Q: The target is the C-terminal domain-containing, VgrG3-like type VI secretion spike protein of Sphingomonas sp. Leaf242: MVYETGYRPGQEAQAAAVVSSGRGDPGGVSYGAYQLASSAKGGRQVQAFLRADGTRWGARFGHENPALPHGAFEQMWKTIAAESPIVFFEAQHDYIARTHFNPVVSYVRNVTKVDLTSFSRTVQNVVWSMGVQHGRAPKLVAQAVQQVGPPPEGDRRDYERTLINTLYDIREAYVDKNGLGRLKKRYRSERQVALQQLG

The starting binder is a nanobody: EVQLVESGGGLVQPGGSLRLSCAASGYIFSLLDMGWYRQAPGKGREFVAAITNNGITDYADSVKGRFTISRDNSKNTVYLQMNSLRAEDTAVYYCAALRLLLGIKEYWGQGTQVTVSS

Modelled complex:
Amino acid sequence: MVYETGYRPGQEAQAAAVVSSGRGDPGGVSYGAYQLASSAKGGRQVQAFLRADGTRWGARFGHENPALPHGAFEQMWKTIAAESPIVFFEAQHDYIARTHFNPVVSYVRNVTKVDLTSFSRTVQNVVWSMGVQHGRAPKLVAQAVQQVGPPPEGDRRDYERTLINTLYDIREAYVDKNGLGRLKKRYRSERQVALQQLG
Amino acid sequence: EVQLVESGGGLVQPGGSLRLSCAASGYIFSLLDMGWYRQAPGKGREFVAAITNNGITDYADSVKGRFTISRDNSKNTVYLQMNSLRAEDTAVYYCAALRLLLGIKEYWGQGTQVTVSS
């Protein structure tokens, strides 16, 4: 499992149960470790989760409205998280992998012919981080792969180092352009950690 | 919803020290990046210090060596220890949080006044 969320071991159960109040949030009441939105503006993510990776629990919610704070939907969410915290967290994580990581992999394969899952865990963790933070991650990652070119058939370490640097150059430019320039220093630190992990 | 409440501001002489606190609620605190910003009268809000969810710190050049950001995840609190205060540090200090999952979301506190006056 690829983890870029910062959860420490043992925090999964607590995270799976979290429900926001929704006050002042365009996503409305938000559910679980990834704060799945209930509102139309937020994409009705919790509803989509319960029709997909969370389908084993979907019937238990009946017709209860997830957008209502402190209602029966919230109580059922917390009940399920208490009953099966690890399984419920894993379902939430699987939903995010399918909706935020896998589309990046698929898009990059389609436009560059490069399979991101063939790279090191270090590269995949960077891609995961981009996927969950940036809506434009597929295009940003594809841009990086296009700039670096195709990977060699043999030892890829130098290629992966170049790719990580390129991914972070693009991330920094993107957040700067979008008024989030304060994230550049976080990304510079993350870049150095990733390069160290790669060796 | 993340809610942030600052405290610890006040009046202090040049060269003095203050410790600001910011209590967070409404989200798992250990998943938030936390920071401090300040706004002097007639100026824009400027970055002071940040600490990531896993403890990596960053500081504005103007405060390096004088200010220290820290966090206590058991108390859902971030701190700013301000030493060797100068008149130019006078500002309203704002606590900020970043949620980085499923998009980037910013949250702000109400601010606490720090006044450095001889």

Where do they meet?

A: The complexes are computer models, so every structure and binding outcome here is predicted rather than measured. Numbering runs sequentially along each chain, without an antibody scheme.

The binder's CDR3 lays Leu98, Leu100, Leu101, Leu102 and Ile104 across a largely hydrophobic surface that includes target Tyr34, Ile96, Val132, Leu180 and Leu183. Beside it is a basic patch, where target Arg182, Lys185 and Arg186 form salt bridges with binder Glu106, Asp58 and Asp33, respectively. CDR1 rests on target Tyr7, Ala15, Val18 and Gln35.

Q: Assume I28A/D33W is introduced. Is binding predicted to drop?

A: Yes, sharply. Binder Ile28 starts against target Ala15 and Val18, and alanine has less reach. Tryptophan, meanwhile, cannot keep the salt bridge to target Arg186. The mutant has no reliable placement, so neither substitution can be singled out.

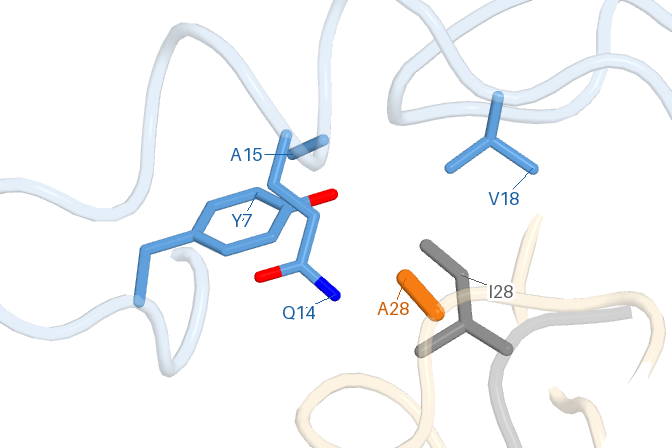
I28A beside target Tyr7, Ala15 and Val18, with the old side chain gray, the new one orange and target residues blue. Here and below, any dashes link polar atoms that lie close in one sampled model; the text counts only contacts that most of the models share.

Q: Is binding better after L102I/I104V, or not?

A: It's predicted to be far worse, with no dependable pose. Binder Leu102 normally nestles against target Tyr34, Ile96 and His100, and binder Ile104 against target Leu180 and Leu183. Both positions stay hydrophobic, which suggests that branching or size matters too.

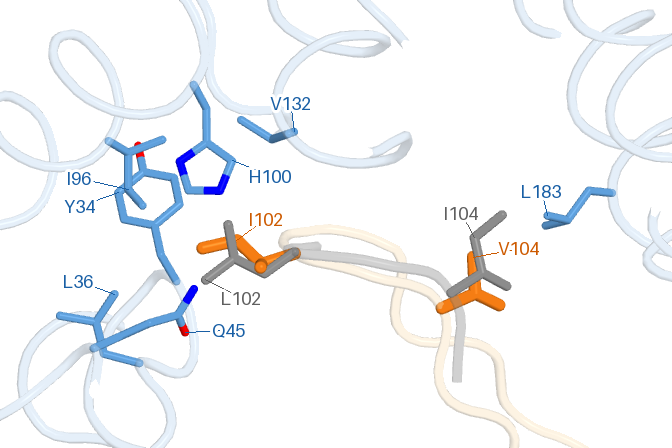
L102I/I104V with target Tyr34, Ile96, His100 and Leu183.

Q: Suppose D33W/N54Y/K105R is present. Does the nanobody become a poorer binder?

A: Yes, a much poorer one in the prediction. Binder Asp33 gives up its charge pairing with target Arg186, whereas binder Asn54 and Lys105 have little contact to lose. Without a trustworthy pose, what the replacements do is unknown.

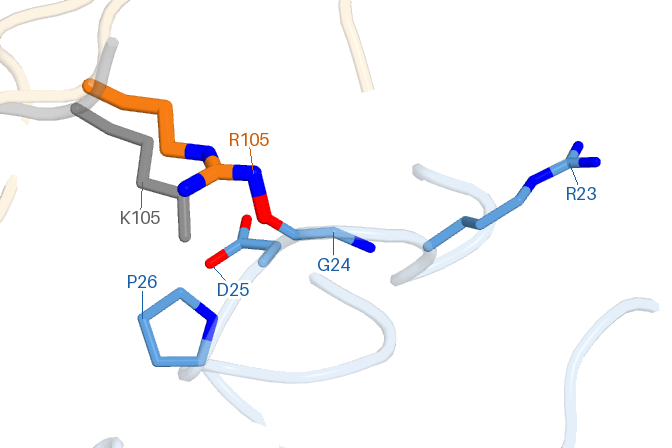
K105R near target Arg23, Gly24, Asp25 and Pro26.

Q: Would D33E/D58W/L100Y disrupt binding?

A: Yes, predicted binding weakens, and the placement becomes uncertain. The substitutions lengthen the acid facing target Arg186, remove the one paired with target Lys185, and put a ring where leucine fits against target Gln133, Leu183 and Arg186. Any of these could contribute.

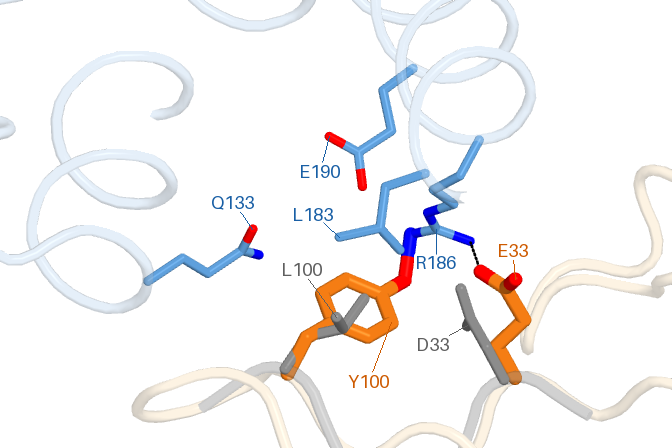
L100Y and D33E with target Gln133, Leu183 and Arg186.

Q: R99T/I104N: good idea or bad idea for binding?

A: Bad idea; predicted binding falls steeply, and no clear pose emerges. Binder Arg99 only grazes target Asp25, so the likelier cost is putting polar asparagine against target Leu180 and Leu183, though the pair doesn't isolate that.

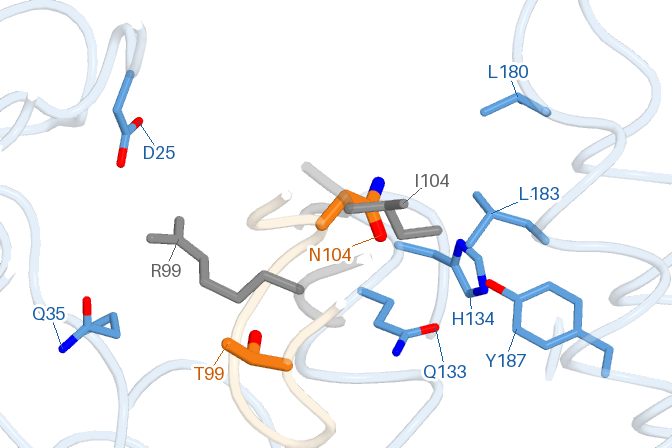
R99T/I104N with target Asp25, Leu180 and Leu183.

Q: Assume I28T/T52D/N54Y is introduced. Is binding predicted to drop?

A: No, it's predicted to rise, and this mutant replaces the start as the running best. Binder Thr28 leaves target Ala15, keeps Val18 and adds a hydrogen bond to Gln35, plausibly suiting a partly polar spot. Binder Tyr54 reaches target Gly6, where asparagine has no lasting contact. Binder Asp52 only brushes target Arg186, less contact than threonine makes. The credit belongs to the set.

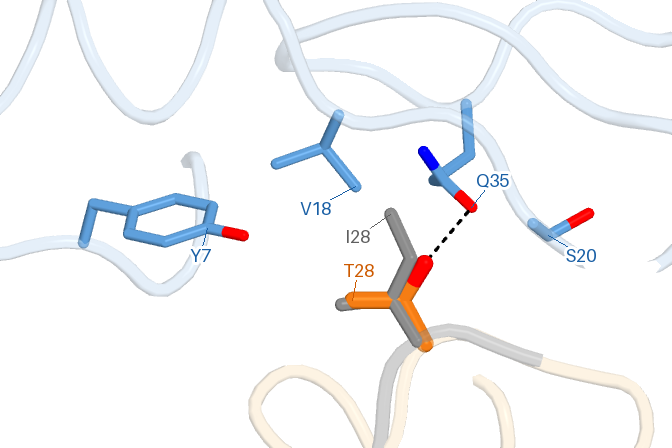
I28T with target Val18, Ser20 and Gln35, the old binder laid onto the new pose.

Q: On that running best, is binding better after N53D/T57D/K105R, or not?

A: No, it's predicted to be worse. Binder Asp53 turns a hydrogen bond with target Arg186 into a salt bridge, binder Asp57 gains a backbone hydrogen bond to target Lys185, and position 105 stays unengaged. However, binder Tyr54 leaves target Gly6 and binder Ile104 leaves target Gln133, losses that may outweigh the gains.

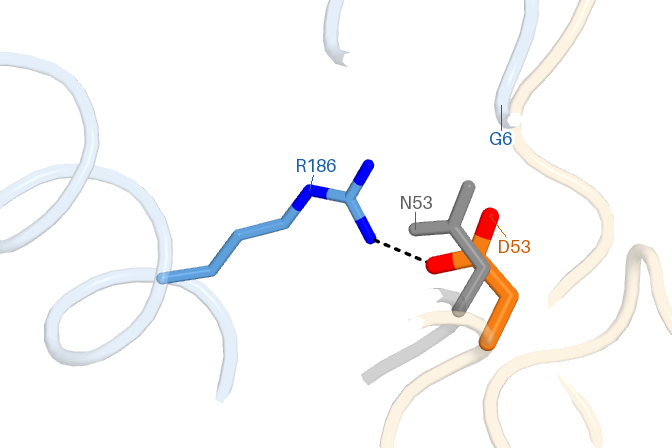
N53D with target Gly6 and Arg186.

Q: Suppose S30F/R99K/I104L is present. Is this a poorer binder?

A: Yes, a poorer one as modelled. Binder Phe30 adds packing against target Tyr7 and Gln14, and binder Leu104 keeps isoleucine's partners. But binder Lys99 drops arginine's salt bridge to target Asp25, while binder Leu98 and Leu100 lose contact with target Arg182 and Leu183, respectively. CDR3 may sit less snugly.

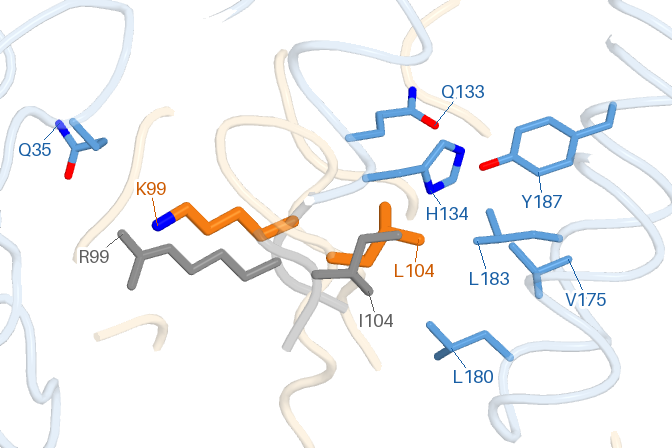
I104L and R99K with target Gln133, Leu180 and Leu183.

Q: Would N53D/Y54G disrupt binding?

A: Yes, binding is expected to weaken. Binder Asp53 again pairs with target Arg186, but glycine gives up the tyrosine's contact with target Gly6. Losing the ring, or loosening the loop, is a plausible cause.

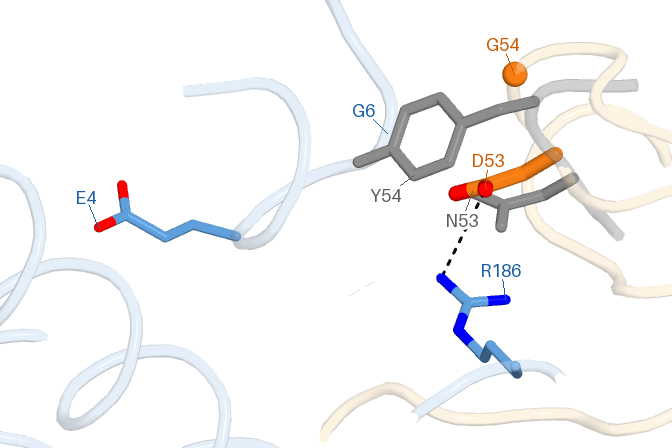
N53D/Y54G with target Glu4, Gly6 and Arg186.

Q: N53Y/A96W/L101H: good idea or bad?

A: Bad; computed binding drops a long way. Binder Leu101 leans on target Tyr34, whereas the more polar histidine merely skims target Thr5 and Val132. Binder position 53 trades its hydrogen bond with target Arg186 for packing against Gly6, and binder Trp96 hardly engages target Arg182 despite its bulk. The lost leucine may matter, but it doesn't change alone.

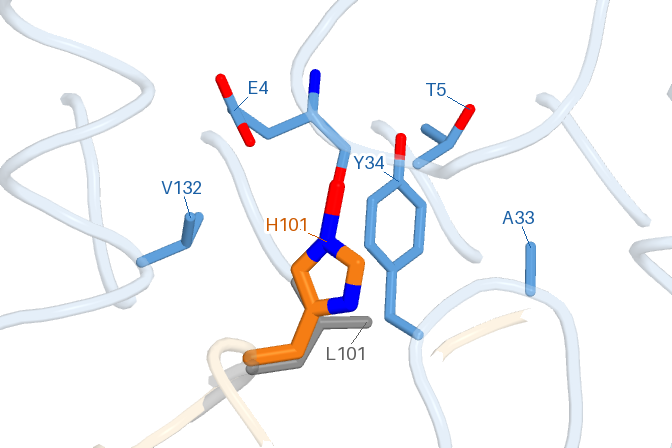
L101H with target Thr5, Tyr34 and Val132.

Q: Assume G26D/T28Q/A97Q is introduced. Is binding predicted to drop?

A: Yes, greatly, leaving no credible pose. In the running best, binder Gly26 makes a backbone hydrogen bond to target Ser21, binder Thr28 meets target Val18 and Gln35, and binder Ala97 scarcely reaches the target. Every replacement is larger, so crowding is possible.

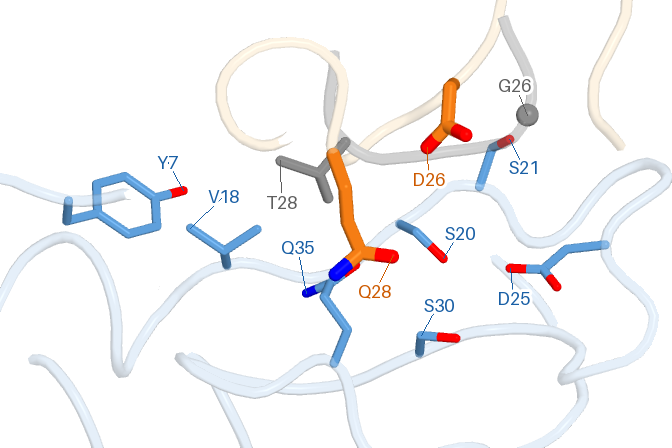
T28Q and G26D with target Val18, Ser21 and Gln35, the mutant laid onto the earlier pose.

Q: Is binding better after G26N/D33Y/L101V, or not?

A: It's predicted to be much worse. The mutant replaces the flexible glycine beside target Ser21, removes the acid facing target Arg186 and shortens the side chain on target Tyr34. Its placement is too uncertain to show which matters.

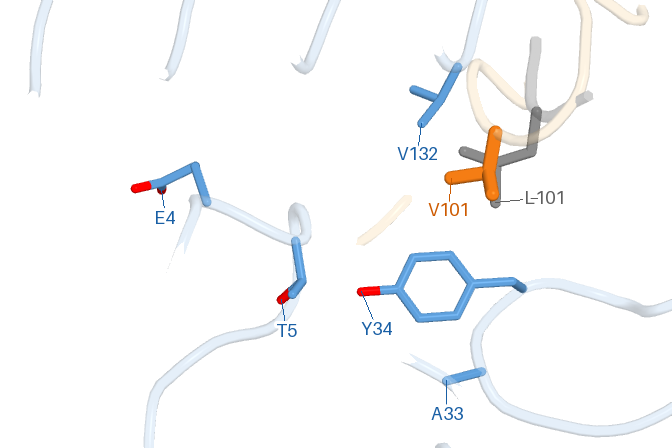
L101V with target Tyr34 and Val132.

Q: Suppose T28I/A96R/L98I is present. Does binding become poorer?

A: Yes, predicted binding is poorer. Binder Ile28 packs against target Tyr7, Ala15 and Val18 but forfeits the Gln35 hydrogen bond. Binder Ile98 keeps target Leu183 and loses Arg182, which binder Arg96 only grazes. The whole nanobody shifts, exchanging contacts elsewhere, so the cause may not be local.

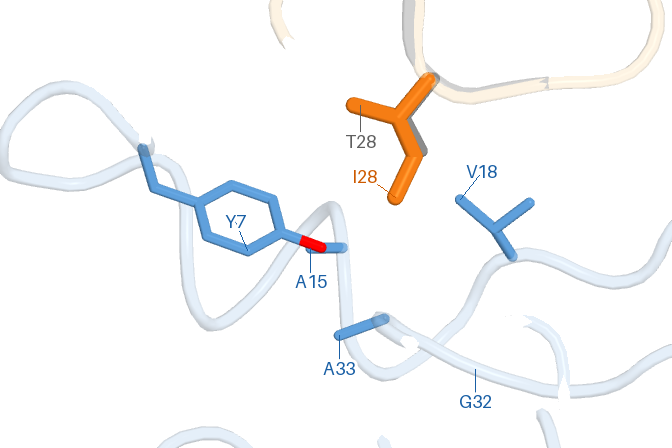
T28I with target Tyr7, Ala15 and Val18, the old binder laid onto the new pose.

Q: Would D33W/K105R/E106Q disrupt binding?

A: No, it greatly enhances predicted binding, giving a new running best. Binder Trp33 lies against target Arg182 and Leu183, and binder Asp52 takes over the salt bridge to target Arg186. Binder Tyr54 also settles on that arginine, and binder Phe47 on target Arg182. Binder Arg105 just brushes target Lys41, while binder positions 106 and 58 lose their salt bridges.

The earlier D33W mutants lack Asp52, so tryptophan may pay off once another acid serves target Arg186. That is an inference, since the accompanying substitutions differ too.

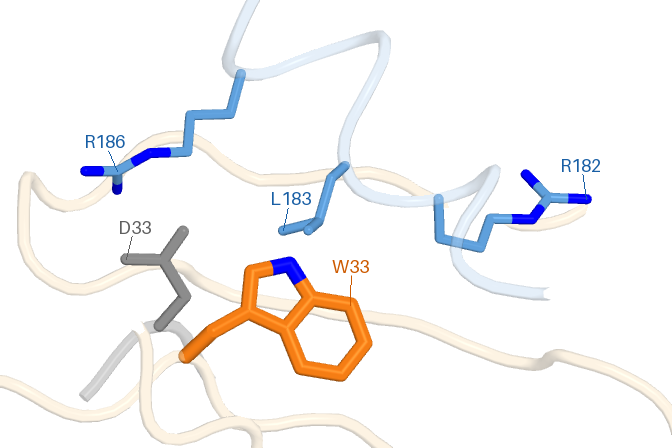
D33W with target Arg182, Leu183 and Arg186.

Q: T28P/D52T/Y54R: good idea or bad for binding?

A: Bad idea; modelled binding falls heavily, with no convincing pose. Proline lacks the backbone NH and hydroxyl of binder Thr28, which hydrogen-bonds to target Gln35. Target Arg186 also stands to lose its acidic partner and face a positive charge in place of tyrosine. Both changes look unfavorable.

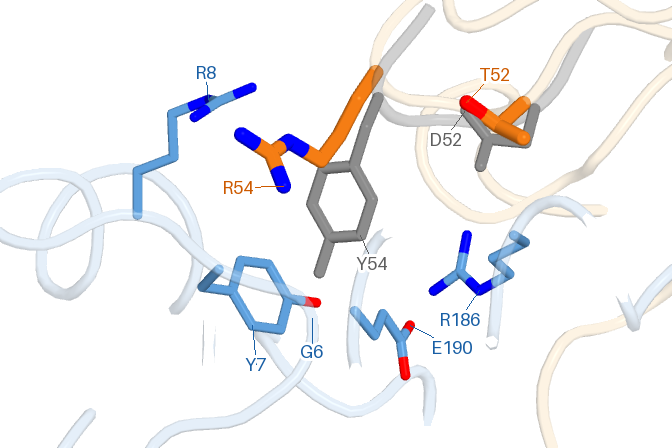
Y54R and D52T with target Gly6, Arg186 and Glu190, the mutant laid onto the earlier pose.

Q: Assume T28A/N53D is introduced. Is binding predicted to drop?

A: No, it's predicted to rise, and this becomes the running best. Binder Ala28 gives up threonine's side-chain hydrogen bond and its contact with target Val18, but makes backbone hydrogen bonds to target Ser20 and Gln35. Binder Gly26 adds one to target Ser30, so a smaller residue may let CDR1 settle closer. Binder Asp53 replaces Asp52 in the salt bridge to target Arg186. N53D also appears in mutants that fare worse, so its own contribution is unclear.

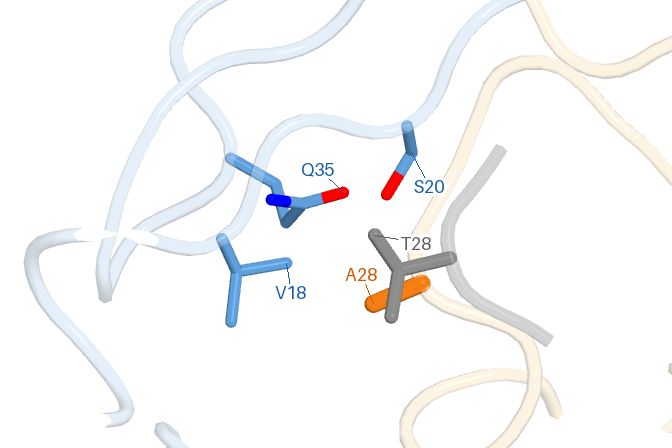
T28A with target Val18, Ser20 and Gln35.

Q: Is binding better after G26K/A28T/G103Y, or not?

A: No, far worse by prediction. Binder positions 26 and 28 lose their backbone hydrogen bonds to target Ser20, Ser21, Ser30 and Gln35. Binder Tyr103 keeps the backbone bond to target Val132 and adds packing against His100, His134 and Gly135, apparently too little to compensate.

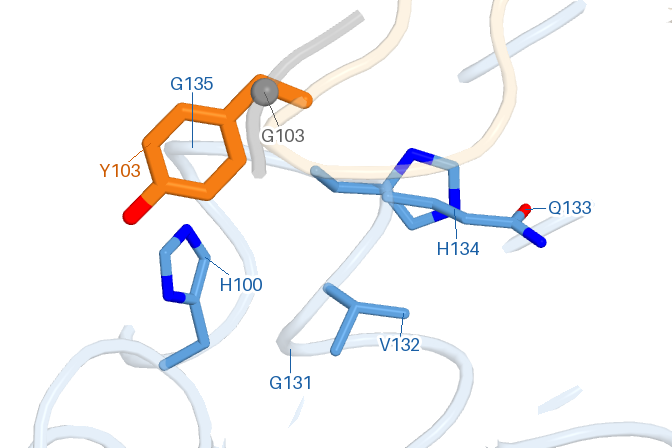
G103Y with target His100, Val132, His134 and Gly135.

Q: Suppose D52P/D58S/L101E is present. Is the binder poorer?

A: Yes, predicted to be far poorer, with no reliable placement. Binder Asp52 rests on target Arg186, and binder Asp58 now pairs with target Arg182; both acids go. Glutamate also replaces the leucine touching target Glu4, Tyr34 and Val132, where charge repulsion and lost hydrophobic packing are plausible costs.

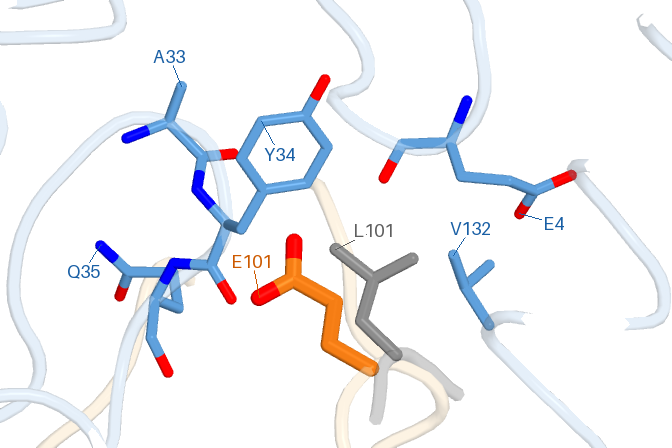
L101E with target Glu4, Tyr34 and Val132, the mutant laid onto the earlier pose.

Q: Which design is best overall?

A: The one carrying I28A/D33W/T52D/N53D/N54Y/K105R/E106Q, which has a confidently modelled interface and is predicted to bind far better than the start: EVQLVESGGGLVQPGGSLRLSCAASGYAFSLLWMGWYRQAPGKGREFVAAIDDYGITDYADSVKGRFTISRDNSKNTVYLQMNSLRAEDTAVYYCAALRLLLGIRQYWGQGTQVTVSS

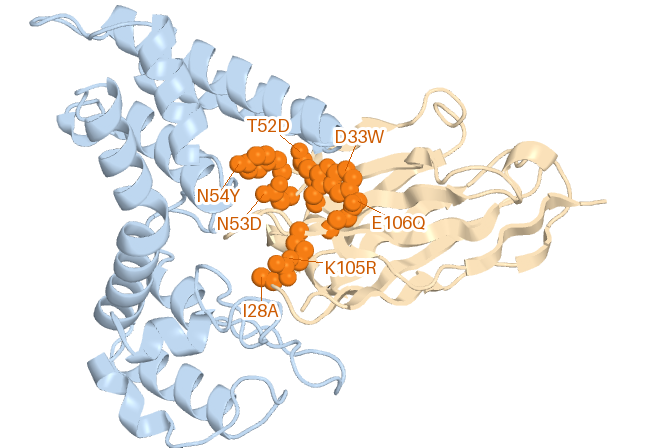
The final complex, with the target pale blue, the binder pale orange and side chains that differ from the start as orange spheres.

Q: What does this target want from a binder?

A: The predictions favor an aliphatic CDR3. Binder Leu98, Leu100 and Ile104 cover the region around target Leu180 and Leu183, binder Leu101 meets target Tyr34, and binder Leu102 meets target Ile96 and His100. Backbone hydrogen bonds tie this loop to target Val132 and Gln133.

At the target's basic patch of Arg182, Lys185 and Arg186, they favor aromatics and acids together: binder Trp33, Phe47 and Tyr54 for packing, with aspartates at 52, 53 and 58. In CDR1, they favor small residues, Gly26 and Ala28, whose backbones bond to the target's loops.

Mutants fare worse when they put polar or shorter residues at binder 101 or 104, enlarge Gly26, or leave target Arg186 without an acidic partner. Because every substitution comes with others, these preferences describe combinations, and a residue that disappoints in one setting may still suit another.